Interviewer: The target is a type I restriction enzyme HsdR N-terminal domain-containing protein from Chitinophagaceae: MITINYPKFNFKIKEEKSKKLIFDEVRKLWVRLTPEEWVRQNFLQYLIQQKHYPASLIAVEKEIFIADVKKRCDIIIYKNSQPFIIVECKEMNVPINEKVINQILTYNQSLRVAILIITNGNSTFAYETLTQKTLTDIPEFNIA

The starting binder is an antibody Fv: VH: EVQLQESGPSLVKPSQTLSLTCSVTGDSVTSRVWSWIRKFPGNKLEYMGYIGPDGSTSYHPSLKSRISITRDTSKNQYYLQLNSVTTEDTATYYCASNALGVWGAGTTVTVSS VL: DIVLTQSPATLSVTPGDSVSLSCRASQSLFSLLHWYQQKSHESPRLLIKYAKFRESGIPSRFSGSGSGTDFTLSINSVETEDFGMYFCQQVINEIKTFGGGTKLEIK

How does it sit?

Designer: Every structure and effect here is predicted, with no input from binding measurements. Numbering is sequential along each chain; H: and L: mark the antibody's heavy and light chains, and unprefixed residues are the target's.

The light chain makes most contacts. Its CDR-L1 and CDR-L2 loops cover a helix spanning Glu98 to Gln109, plus the strand residues Phe125 and Tyr127. CDR-L3 runs along Gln132 to Thr134, while H:Val33 rests on Leu130 and Thr131. This is our first template, meaning the best design so far.

Interviewer: L:Ser31 hydrogen-bonds to Asn102, and L:Tyr50 packs against Asn108 and Tyr127. Could L:Ser31Gly with L:Tyr50Ser weaken the interaction?

Designer: Yes, it likely weakens it greatly. No reliable binding arrangement emerges. Losing a hydroxyl and an aromatic ring together may leave too little against the helix.

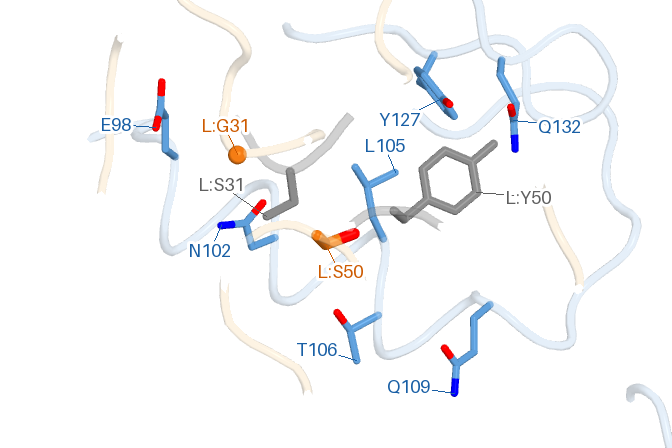
L:Ser31Gly and L:Tyr50Ser near Asn102 and Tyr127, with old side chains gray, new ones orange and target residues blue. Each close-up shows one of several predicted models, with close polar atoms joined by dashes; the text goes by what most predictions agree on, which may be fewer bonds.

Interviewer: Another mutant pairs L:Tyr50Thr with L:Glu94Asp, where the glutamate forms a salt bridge to Lys133. Harmful or helpful?

Designer: Neither, by prediction, so the template stays. L:Asp94 keeps the bridge, and L:Thr50 hydrogen-bonds to Gln109, perhaps making up for the ring's packing.

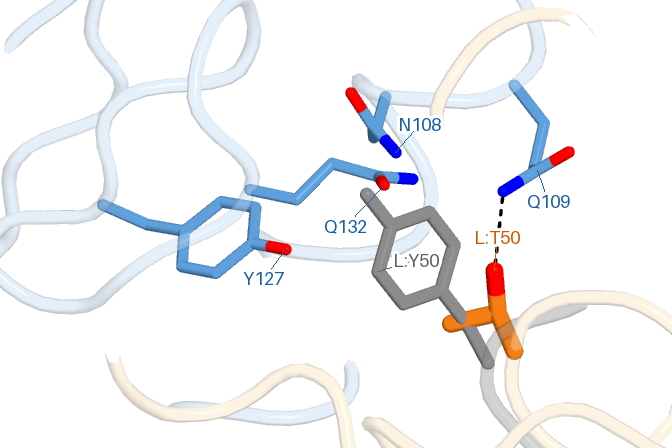
L:Tyr50Thr with Asn108, Gln109 and Tyr127.

Interviewer: L:Ser28 hydrogen-bonds to Glu98, as L:Ser31 does to Asn102. L:Ser28Tyr with L:Ser31Arg would impair recognition. True?

Designer: True, predicted recognition suffers badly, and the antibody's placement becomes uncertain. Two bulky replacements may crowd the helix, though neither can be blamed individually.

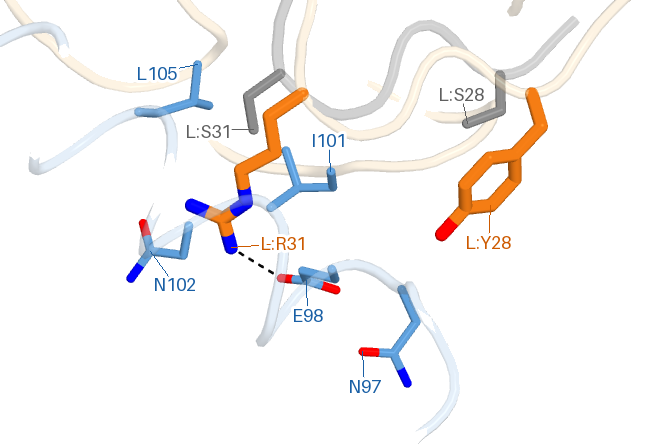
L:Ser28Tyr and L:Ser31Arg near Glu98 and Asn102.

Interviewer: L:His34 hydrogen-bonds to Gln132, and L:Phe53 lies on Thr106 and Gln109. Are L:His34Asn and L:Phe53Ser likely to make the binder stickier?

Designer: No, likely less sticky. L:Asn34 only grazes Gln132, and L:Ser53 hardly reaches Gln109. L:Lys96 also loses its bond to the Gln132 backbone. Added packing of L:Ser31 on Asn102 apparently cannot compensate.

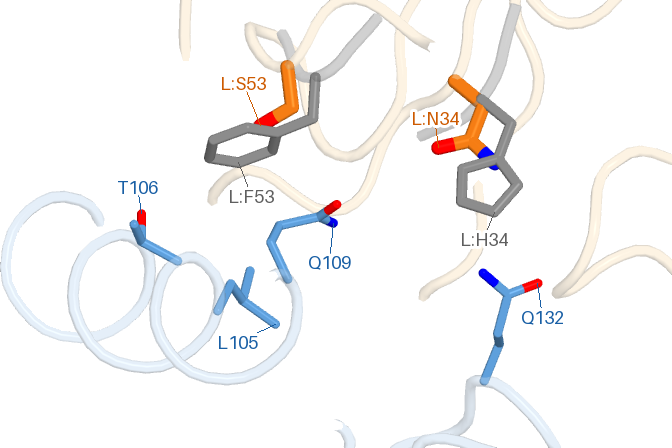
L:His34Asn and L:Phe53Ser with Thr106, Gln109 and Gln132.

Interviewer: Returning to those helix contacts, is the mutant with L:Ser31Arg and L:Phe53Trp a poorer binder than the template?

Designer: No, it is modelled as equivalent and isn't kept. L:Arg31 packs on Asn102 and Leu105. L:Trp53 covers Leu105, Thr106 and Gln109, and hydrogen-bonds to Gln109. Arginine can therefore fit here, which casts suspicion on L:Ser28Tyr in the earlier pair, unless the tryptophan is offsetting a cost.

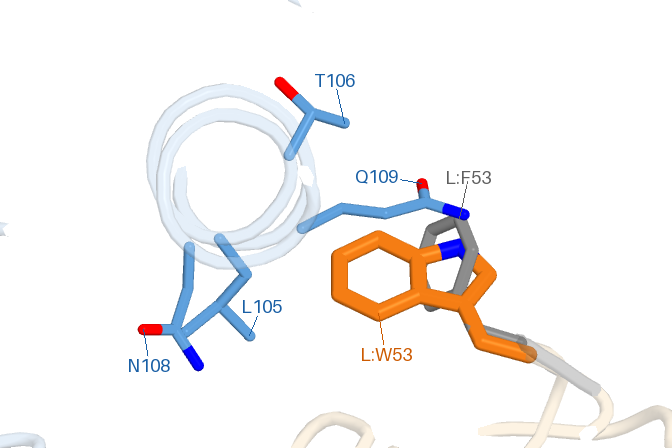
L:Phe53Trp beside Leu105, Thr106 and Gln109.

Interviewer: L:Phe30 sits against Glu98, Ile101 and Phe125, while L:Lys96 bonds to the backbone of Thr131 and Gln132. Could L:Phe30Lys with L:Lys96His weaken the interaction?

Designer: Yes, a severe weakening is predicted, with no dependable placement. Lysine probably suits the largely hydrophobic patch poorly, and histidine may be too short to reach that backbone.

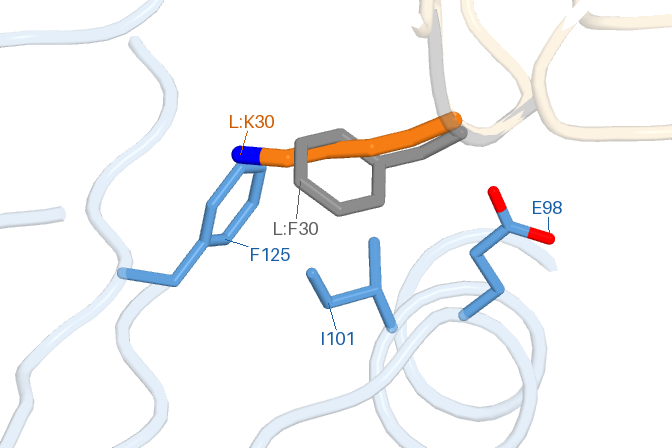
L:Phe30Lys, laid onto the template's pose, with Glu98, Ile101 and Phe125.

Interviewer: L:Phe30Pro and L:Phe53Thr replace the rings lying at either end of the helix site. Harmful or helpful?

Designer: Very harmful, the prediction suggests, and the complex is poorly defined. Both substitutions remove packing surface, and proline may also distort CDR-L1.

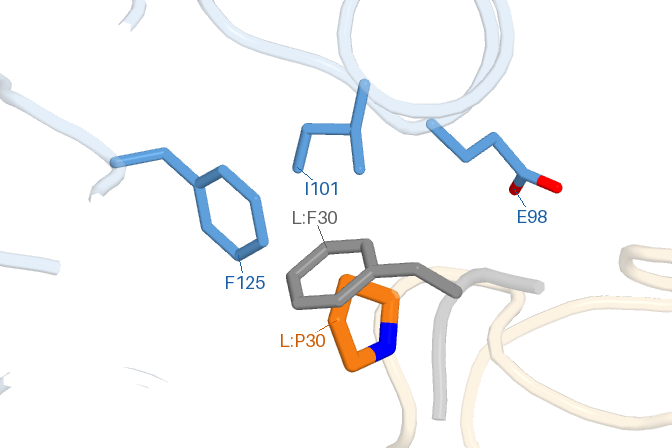
L:Phe30Pro with Glu98, Ile101 and Phe125.

Interviewer: L:Val91 packs on Gln132, and its backbone hydrogen-bonds to Tyr127. L:Val91Tyr, together with L:Phe53Leu over Thr106 and Gln109, would impair recognition. True?

Designer: True, it is expected to drop sharply. No convincing arrangement is found. Tyrosine may overfill the valine's space, although the leucine could contribute.

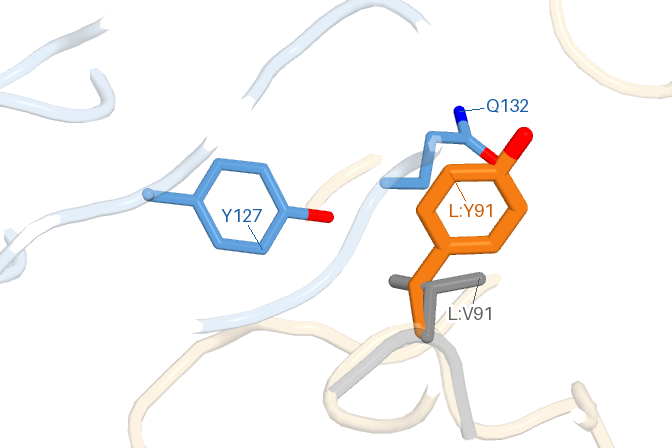
L:Val91Tyr, overlaid on the template's pose, with Tyr127 and Gln132.

Interviewer: At that same valine comes L:Val91Arg, alongside H:Tyr50Gln, where the tyrosine just brushes Thr131 and Lys133. Likely stickier?

Designer: No, likely far less sticky, again without a trustworthy placement. Both large replacements for L:Val91 fare badly, suggesting tight space, though each has a companion substitution.

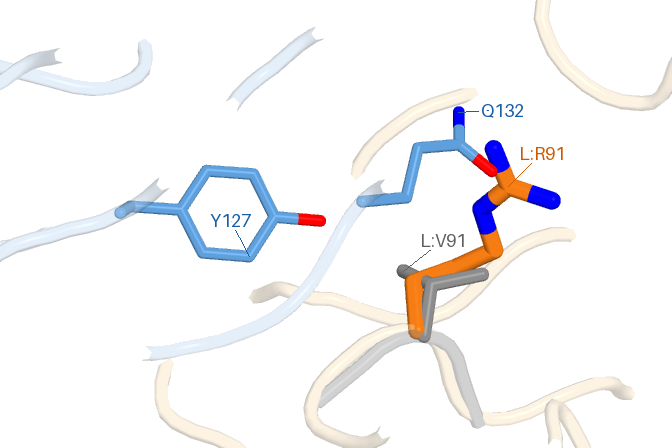
L:Val91Arg, overlaid on the template's pose, beside Tyr127 and Gln132.

Interviewer: L:Phe30Tyr alters the ring on Ile101 and Phe125, and L:Tyr50Trp the ring on Asn108 and Tyr127. Is this mutant a poorer binder?

Designer: No, it is predicted to bind better and becomes the template. L:Tyr30 keeps the phenylalanine's contacts, and L:Trp50 packs on Leu105 and Tyr127. H:Ala99 now meets Gln132, while L:His34 loses its bond there. Fuller hydrophobic coverage may explain the gain.

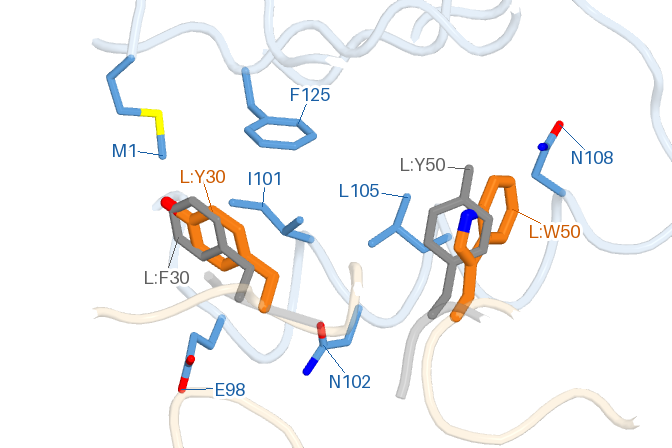
L:Phe30Tyr and L:Tyr50Trp with Ile101, Leu105 and Phe125.

Interviewer: In this template, L:Tyr30 covers that patch and L:Ser31 bonds to Asn102 through its backbone. Could L:Tyr30Asn with L:Ser31Gly weaken the interaction?

Designer: Yes, likely by a lot; the placement is no longer credible. Every mutant lacking a ring at L:30 fares badly, but so do both carrying L:Gly31, which may loosen the loop.

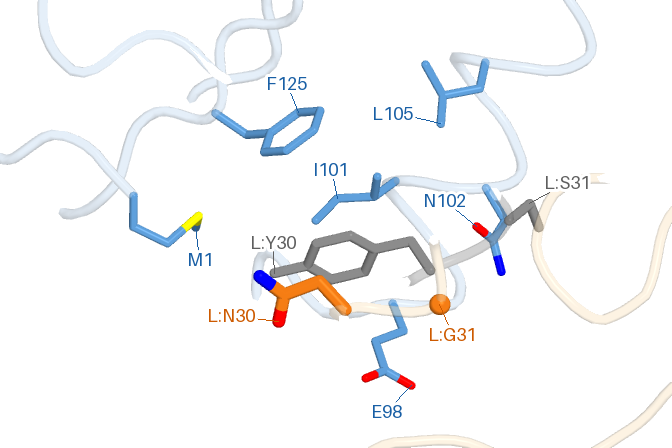
L:Tyr30Asn and L:Ser31Gly near Ile101, Asn102 and Phe125.

Interviewer: H:Asn98 hydrogen-bonds to Gln132. Is H:Asn98His harmful or helpful when combined with L:Tyr30Phe, which restores the original ring on the patch?

Designer: Harmful, according to the prediction. L:Phe30 touches the same residues, but H:His98 makes only faint contact with Gln132, and H:Ala99 loses its packing there. Either that loss or the missing tyrosine hydroxyl could matter.

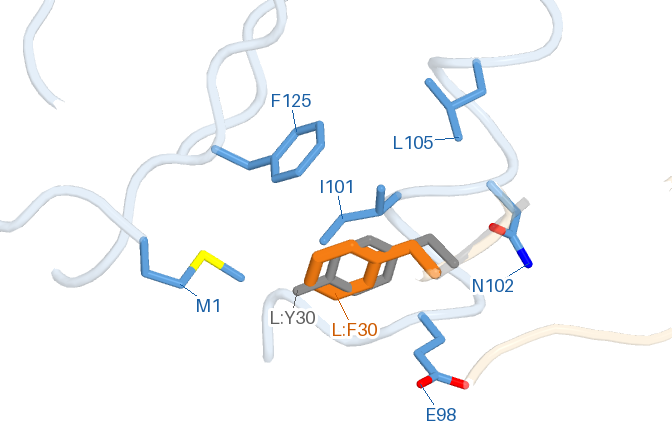
L:Tyr30Phe with Glu98, Ile101 and Phe125.

Interviewer: H:Asn98Leu replaces the same partner of Gln132. With it comes L:Ile92Lys, where the isoleucine packs on Thr134 and pairs with it backbone to backbone. These would impair recognition. True?

Designer: Not true; predicted recognition improves, and both enter the template. L:Lys92 keeps the pairing and makes another backbone hydrogen bond to Thr134, though the packing goes. H:Leu98 scarcely touches Gln132, so the asparagine's bond seems dispensable. L:Phe53 loses contact with Thr106. These changes don't clearly explain the gain.

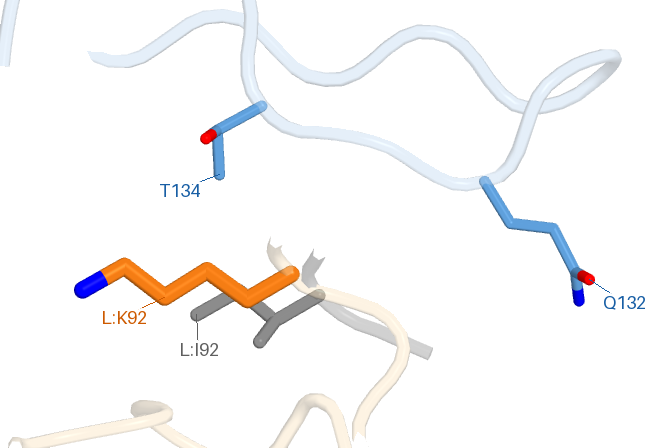
L:Ile92Lys with Gln132 and Thr134.

Interviewer: H:Arg32 only skims Leu130, and L:Trp50 now rests on Leu105 and Asn108. Are H:Arg32Asn and L:Trp50Asp likely to make the binder stickier?

Designer: Yes, likely stickier, and both are kept. L:Asp50 packs against Gln109 and hydrogen-bonds to it, while H:Asn32 remains peripheral. L:His34 regains its bond to Gln132, and L:Phe53 its contact with Thr106. A smaller polar residue may let its neighbours settle, though the heavy-chain substitution could share the credit.

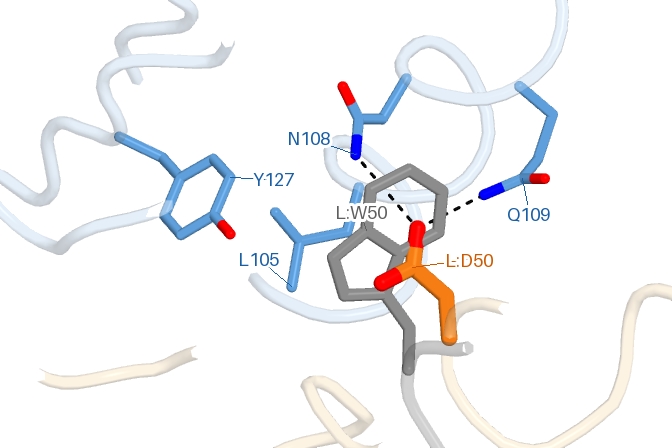
L:Trp50Asp with Leu105, Asn108 and Gln109.

Interviewer: Which design is best overall?

Designer: That last mutant, which is predicted to bind far better than the start and has a confidently modelled interface. It carries H:Arg32Asn, H:Asn98Leu, L:Phe30Tyr, L:Tyr50Asp and L:Ile92Lys: VH: EVQLQESGPSLVKPSQTLSLTCSVTGDSVTSNVWSWIRKFPGNKLEYMGYIGPDGSTSYHPSLKSRISITRDTSKNQYYLQLNSVTTEDTATYYCASLALGVWGAGTTVTVSS VL: DIVLTQSPATLSVTPGDSVSLSCRASQSLYSLLHWYQQKSHESPRLLIKDAKFRESGIPSRFSGSGSGTDFTLSINSVETEDFGMYFCQQVKNEIKTFGGGTKLEIK

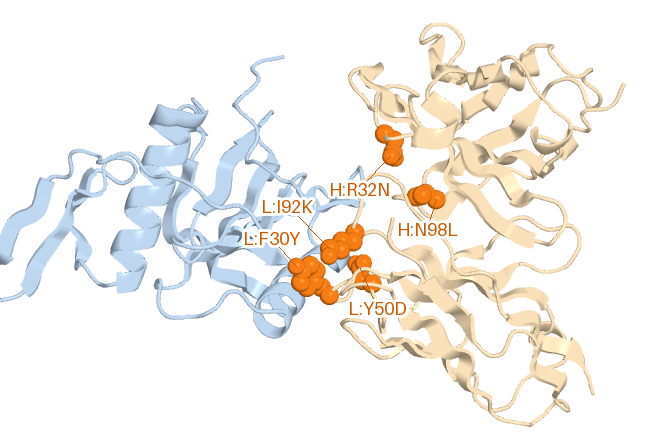
The final complex, with the target pale blue, the binder pale orange and side chains differing from the start as orange spheres.

Interviewer: What does this target want from a binder?

Designer: Along the helix, the predictions favor aromatic rings at L:30, against Ile101 and Phe125, and at L:53, over Thr106 and Gln109. They keep L:Ser28 beside Glu98 and L:Leu32 on Leu105 and Tyr127. L:50 accepts either a packing ring or a small polar residue that bonds to Gln109.

Along the strand, they favor a compact L:Val91, backbone pairing from L:92 to Thr134, and an acid at L:94 for Lys133. L:His34 and L:Lys96 hold Gln132, with H:Val33 covering the preceding loop.

They argue against losing the ring at L:30, adding bulk at L:28 or L:91, and placing glycine at L:31. Since substitutions always come in pairs, each of these single-position lessons remains an inference.